# Mutating a minibinder against a bacterial acylphosphatase

The target, a bacterial acylphosphatase: MKAVKLTISGKVQGVGYRRWFAQYAVALGLKGYVMNLDSDAVEALLLGDDGMVAELVNRAKVGPTHAVVTDVVIVELASEQQTFTDFQIRRE

The starting 63-residue minibinder: GPPPPPDEDEDEEGLGLSDREINIRILAEGVRRYRRLKKEDPDSKEVKTAFKFITALMARMAA

Structure prediction before any mutation:
Amino acid sequence: MKAVKLTISGKVQGVGYRRWFAQYAVALGLKGYVMNLDSDAVEALLLGDDGMVAELVNRAKVGPTHAVVTDVVIVELASEQQTFTDFQIRRE
Amino acid sequence: GPPPPPDEDEDEEGLGLSDREINIRILAEGVRRYRRLKKEDPDSKEVKTAFKFITALMARMAA
């Protein structure tokens, strides 16, 4: 079980990034959230299997077809302190 | 389709697509990636991970 928070920078808002990310996360059985920040960045939290978290982190560096990802900041979190039971797209 | 798909602010429906249509696009992208990786190095870890993703996504779409 692993938990990470991602801050994803680039042309990542208005390109379907959050919906792409959420569908990918659900397909991998991961919990957490993805949301747009007030900056042009996207924030995501992933909770789940170590290998599946690593996979989505790697895919997040590319994103969907129209996204242009320039940076991904990864912060490891304590997985036992995370209480997500699903994966959500957040607006706030 | 219209030429400017990437320019709008994005929520759940920013592309005008259902969840199933998004999954079909993700699956298509995954299959293309799998085929490219397999052609380059069929025994790589990346091939195995790409295949696992595709099969998990298809199973989820079938449920």

The target site includes the helical residues R18, R19, W20, Q23, Y24, V26, A27 and L28, along with G51, M52, E55 and R59, also in helix. Around them lie N36 on a strand and the loop residues G14, V15, G16, G29, H66 and R91.

All structures and binding effects here are computed predictions, not measurements. The starting binder, which the model cannot place reliably on the target, is the first lead, and each step mutates the current lead.

## Step 1: D9->S/F53->I

Problem: Does D9->S/F53->I improve binding to the target?

Solution: No, it is predicted to be roughly neutral. The binder loses a charge in its N-terminal loop and an aromatic ring in helix 2. Neither version has a trustworthy pose, so there are no contacts to compare, and the lead stays.

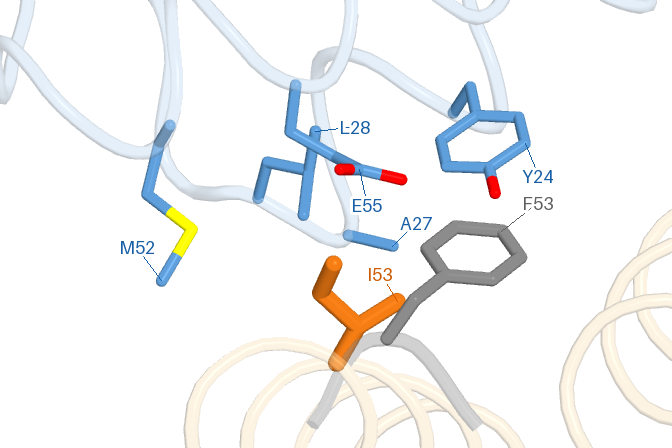
F53->I near target Y24, A27, L28, M52 and E55, with the old side chain gray, the new one orange and target residues blue. Dashes in these pictures mark polar contacts in a single prediction; the text goes by what most predictions agree on, which may be fewer bonds.

## Step 2: N23->Q/A50->L

Problem: Could N23->Q/A50->L weaken the interaction with the target?

Solution: Unlikely; it is predicted to strengthen it. A credible pose now appears. Binder Q23, in helix 1, hydrogen-bonds to and rests against the target's own Q23, while binder L50, in helix 2, grazes target E55. Glutamine's extra reach may help, though the mutations are not tested separately. Both enter the current lead.

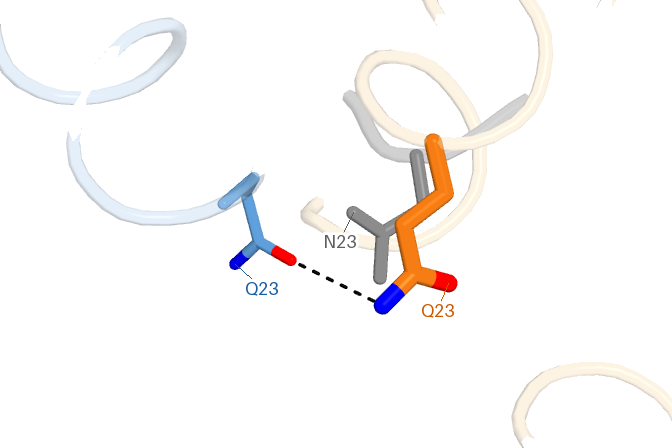
N23->Q beside target Q23.

## Step 3: E13->Q/L15->I

Problem: What does E13->Q/L15->I do to the interaction?

Solution: Nothing notable; the predicted interaction holds. Binder E13 forms a salt bridge with target R18 and hydrogen-bonds to the backbone of target G16 and Y17, whereas Q13 makes no lasting contact. Binder I15 keeps leucine's contact with target G16 but loses V15. These loop contacts appear dispensable, and the lead is unchanged.

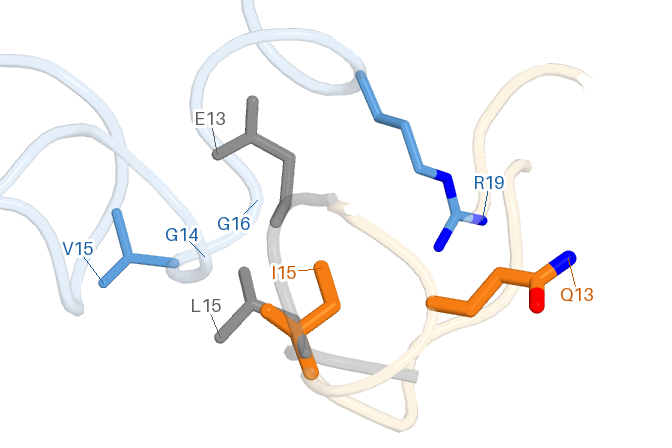
E13->Q/L15->I near target G14, V15, G16 and R19, with the old binder overlaid on the new pose.

## Step 4: E13->P/R33->S

Problem: Is E13->P/R33->S something I'd regret ordering, binding-wise?

Solution: Probably; predicted binding gets worse, and the pose becomes uncertain. In the lead, R33 of helix 1 hydrogen-bonds to target Y24 and pairs with target E55, despite lying near the positive target R59. Serine is too short and uncharged to do the same. Since step 3 tolerates losing binder E13's contacts, R33->S is the likelier cause. The pair is dropped.

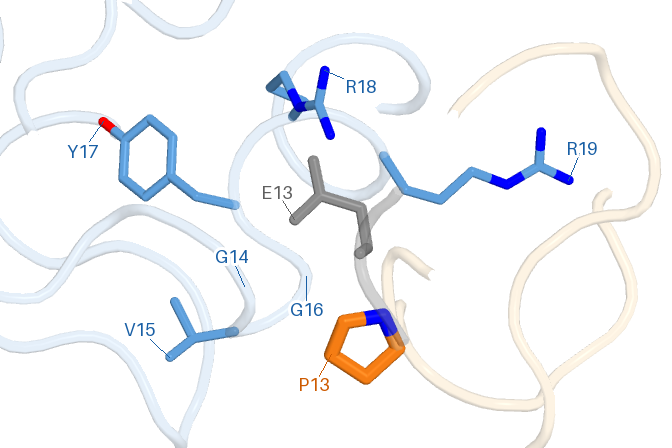
E13->P beside the target stretch from G14 to R19.

## Step 5: F53->S/R60->A

Problem: Does F53->S/R60->A improve binding?

Solution: No, it makes predicted binding worse, with no dependable placement. In the lead's helix 2, F53 covers target Y24, A27 and L28, while R60 lies against target V26 and A27 and hydrogen-bonds to the V26 backbone. Small side chains probably leave this hydrophobic patch uncovered, so the lead stands.

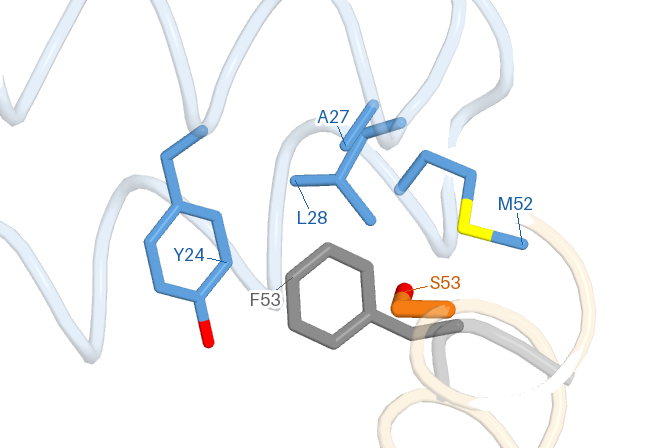
F53->S near target Y24, A27, L28 and M52, with the variant overlaid on the earlier pose.

## Step 6: E13->P/L17->V/I22->A

Problem: Could E13->P/L17->V/I22->A weaken the interaction?

Solution: Unlikely; it is expected to stay similar, although the pose shifts. Binder P13 makes no steady contact, V17 loses leucine's backbone hydrogen bond to target R19, and A22 only brushes target Q23 and A27, where isoleucine rested on R19 and Q23.

The binder also loses D19's salt bridge to target R19, Q23's hydrogen bond and I26's contact with target W20. Perhaps in compensation, binder D9 pairs with target R18 and binder F53 reaches target M52 and E55. The lead is retained.

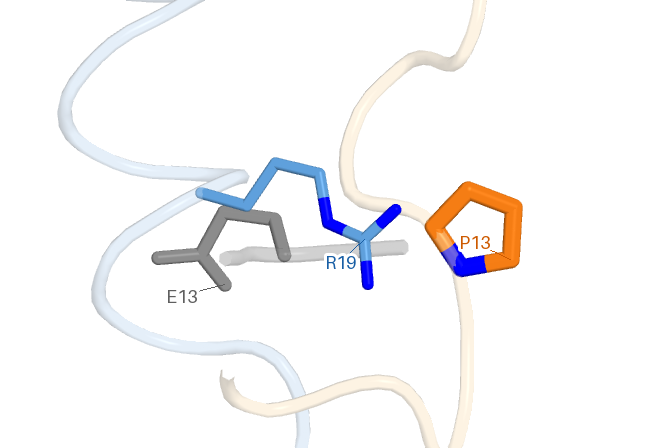
E13->P near target R19, with the old binder overlaid on the new pose.

## Step 7: E12->K/E13->D/E29->K

Problem: What does E12->K/E13->D/E29->K do to the interaction?

Solution: It is predicted to loosen it, leaving the pose in doubt. In the lead, E12 has no regular partner, E13 pairs with target R18, and E29 of helix 1 pairs with target R59. Lysine at 29 would turn attraction into repulsion, a plausible cause, though both charge reversals may suit this arginine-rich site poorly. None is kept.

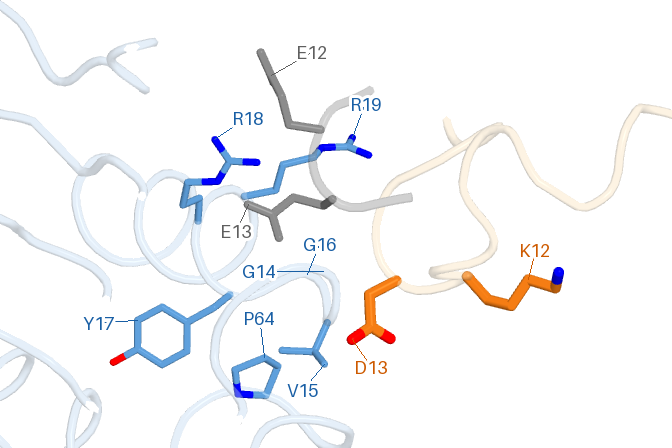
E12->K/E13->D near target G14 to R19 and P64, with the variant overlaid on the earlier pose.

## Step 8: L17->F/R33->N

Problem: Would I regret ordering L17->F/R33->N, binding-wise?

Solution: Probably; modeled binding gets worse, and no reliable pose emerges. Binder L17 bonds to target R19 through its backbone, which phenylalanine could also do if its ring fits. Asparagine at 33 can hydrogen-bond but lacks the charge for a salt bridge with target E55. Either mutation may contribute, and the lead stays.

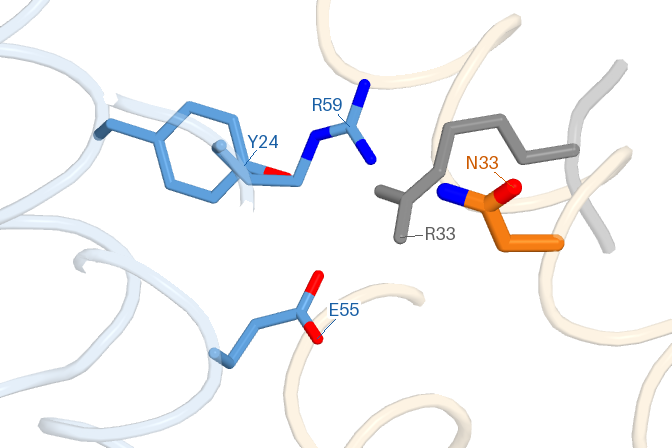
R33->N among target Y24, E55 and R59.

## Step 9: L15->V/R33->Q

Problem: Does L15->V/R33->Q improve binding?

Solution: No, predicted binding is worse, and the placement is uncertain. Valine shortens the binder loop side chain that touches target V15 and G16. Glutamine at 33 reaches farther than asparagine but is still neutral, again suggesting that arginine's pairing with target E55 matters. Both are discarded.

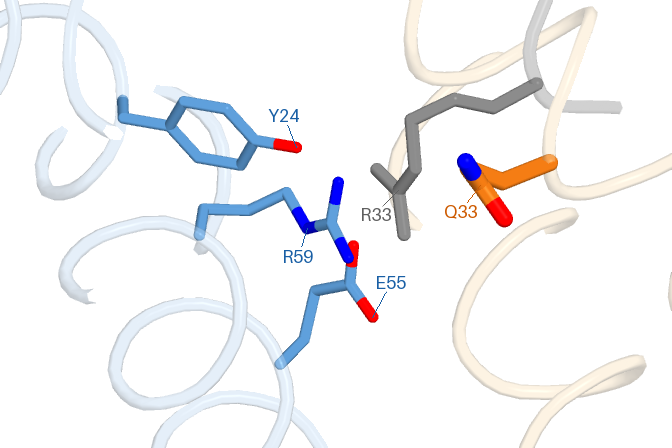
R33->Q among target Y24, E55 and R59.

## Step 10: I22->S/L50->F

Problem: Could I22->S/L50->F weaken the interaction?

Solution: Yes, it likely weakens it, and the model no longer settles on a pose. Serine removes the nonpolar bulk that binder I22 lays against target R19 and Q23, while phenylalanine adds a ring where binder L50 just grazes target E55. Alanine at 22 is tolerated in step 6, so lost bulk alone is a weak explanation. The lead remains.

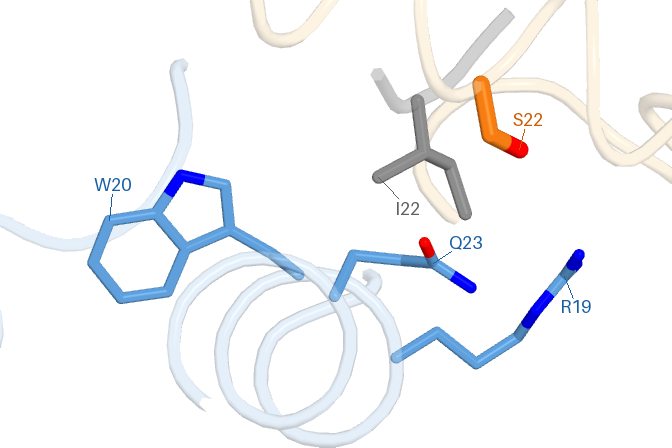
I22->S near target R19, W20 and Q23, with the variant overlaid on the earlier pose.

## Step 11: T49->I/F53->M

Problem: What does T49->I/F53->M do to the interaction?

Solution: It is predicted to tighten it greatly. In helix 2, binder T49 touches only target E55, whereas I49 also lies against target G51 and M52. Binder M53 covers the same target Y24, A27 and L28 as phenylalanine. Broader nonpolar contact at 49 and a more flexible fit at 53 may both contribute. This becomes the current lead.

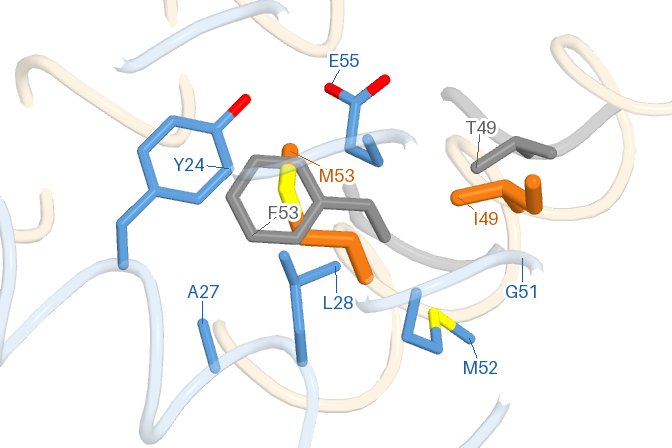
T49->I/F53->M against target Y24, A27, L28, G51, M52 and E55.

## Step 12: M53->I/L57->A

Problem: Is M53->I/L57->A an order I'd regret, binding-wise?

Solution: Very probably; predicted binding gets far worse, with no credible pose. Isoleucine is shorter than methionine and branches near the backbone, so it may fit poorly against target Y24, A27 and L28. Alanine also trims away binder L57's cover over target A27. Both affect the same patch, and neither is kept.

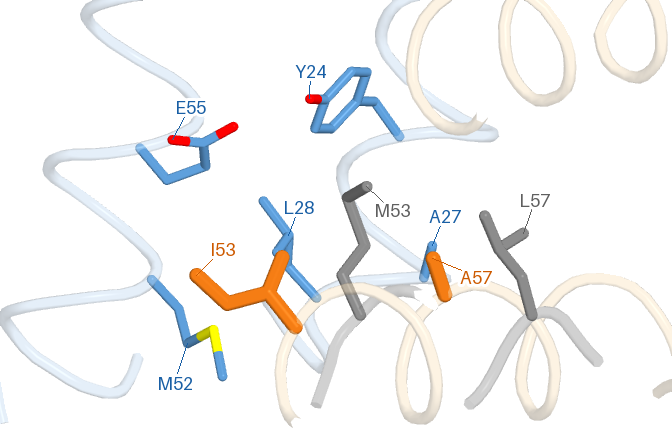
M53->I/L57->A near target Y24, A27, L28, M52 and E55, with the variant overlaid on the earlier pose.

## Step 13: G30->N/A56->R/R60->I

Problem: Does G30->N/A56->R/R60->I improve binding?

Solution: Yes, the prediction improves. In helix 1, binder N30 hydrogen-bonds to target Y24, where glycine has no steady contact. In helix 2, A56 only skims target A27, but R56 lies along target A27 and G29 and hydrogen-bonds to the A27 backbone. Binder I60 keeps arginine's contact with target V26. The added hydrogen bonds plausibly help, and all three mutations join the current lead.

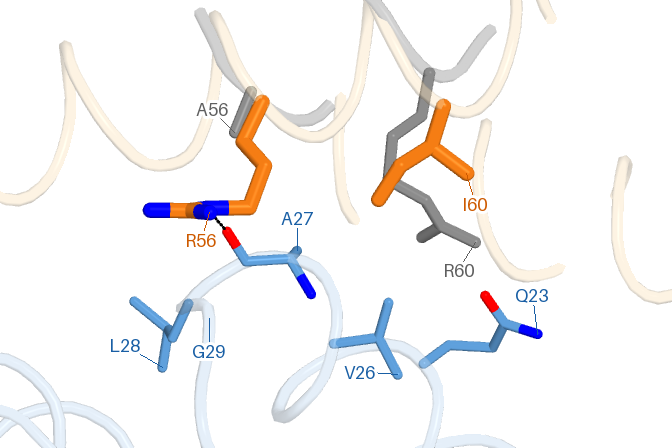
A56->R/R60->I beside target Q23 and V26 to G29.

## Step 14: E10->D/E29->Y/L50->Y

Problem: Could E10->D/E29->Y/L50->Y weaken the interaction?

Solution: Yes, it likely weakens it severely, and the pose becomes unreliable. The lead's E10 and E29 form salt bridges with target R91 and R59, respectively. Aspartate may fall short of the first, and tyrosine lacks the charge for the second. Binder position 50, near target E55, also receives a ring, as in step 10. The effects cannot be separated, and the lead holds.

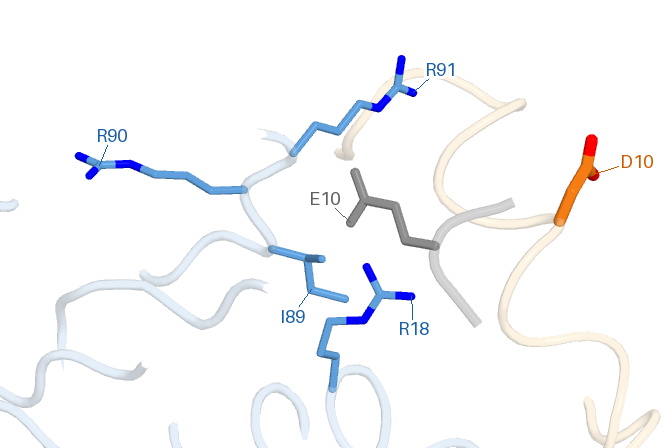
E10->D near target R18, I89, R90 and R91, with the variant overlaid on the earlier pose.

## Step 15: L15->F/N30->D

Problem: What does L15->F/N30->D do to the interaction?

Solution: It loosens the predicted interaction. Binder F15 keeps leucine's contacts with target V15 and H66 and adds G14. Binder D30 keeps the hydrogen bond to target Y24 and also presses against it, while binder R33 gains contact with target R59. These contacts do not explain the decline. The lead is unchanged.

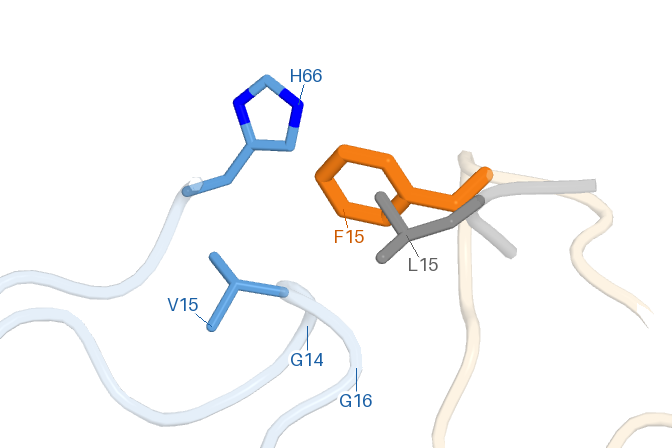
L15->F beside target G14, V15, G16 and H66.

## Step 16: E10->Q/N30->D/R56->E

Problem: Would I regret ordering E10->Q/N30->D/R56->E, binding-wise?

Solution: Very probably; computed binding is far worse, and no pose is convincing. Binder Q10 cannot form a salt bridge with target R91, and D30 puts a charge beside target Y24. Glutamate at 56 cannot donate arginine's hydrogen bond to the target A27 backbone and may repel its carbonyl oxygen. Any of these could matter, and none is kept.

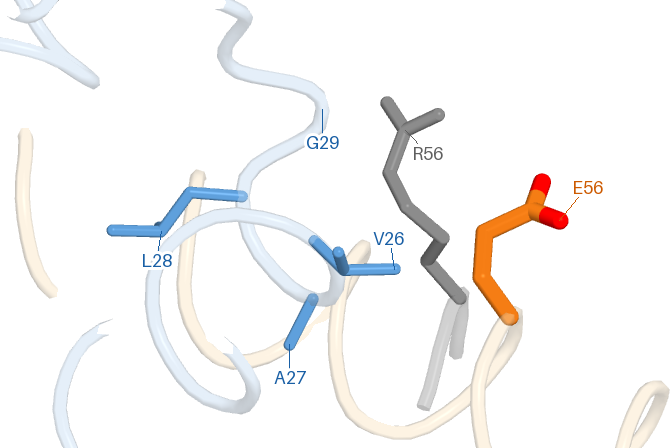
R56->E near target V26 to G29, with the variant overlaid on the earlier pose.

## Step 17: N30->D/R33->F

Problem: Does N30->D/R33->F improve binding?

Solution: No, it makes predicted binding worse, and the binder adopts a different pose. Binder D30 still hydrogen-bonds to target Y24, now also resting on it and pairing with target R59. Binder F33 gives up arginine's bonds to target Y24 and E55 and lies on target V62, P64 and T65 instead. The new contacts apparently do not repay the loss, so the lead stays.

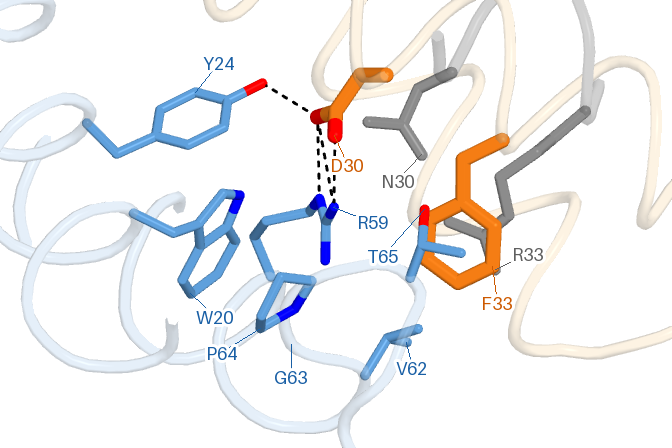
N30->D/R33->F near target W20, Y24, R59 and V62 to T65, with the old binder overlaid on the new pose.

## The resulting design

The best design comes from step 13 and carries N23->Q/G30->N/T49->I/A50->L/F53->M/A56->R/R60->I. It has a confidently modeled interface and is predicted to bind far better than the start.

Its sequence: GPPPPPDEDEDEEGLGLSDREIQIRILAENVRRYRRLKKEDPDSKEVKILFKMITRLMAIMAA

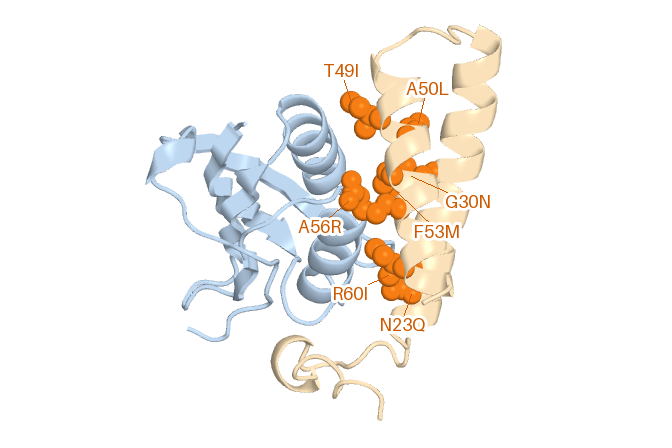
The whole complex, with the target pale blue, the binder pale orange and side chains that differ from the start as orange spheres.

## What this target wants from a binder

The predictions favor nonpolar cover from helix 2: binder I49 on target G51 and M52, flexible M53 on target Y24, A27 and L28, L57 on target A27, and I60 on target V26. Binder R56 adds a long hydrogen-bond donor for the target backbone.

In helix 1, they favor I22 and I26 against the target helix bearing R19, W20 and Q23, with neutral amides at binder positions 23 and 30 for target Q23 and Y24. Binder R33 serves target Y24 and E55, and every variant replacing it fares worse. Acidic binder residues E10, D11, D19 and E29 meet target R91, R18, R19 and R59, respectively, while binder position 13 appears more forgiving.

The predictions disfavor shrinking the side chains at binder positions 53 and 57, rings at 50, aspartate at 30, and replacing E10, E29, R33 or R56. Because mutations always arrive in combination, each of these single-position preferences remains an inference.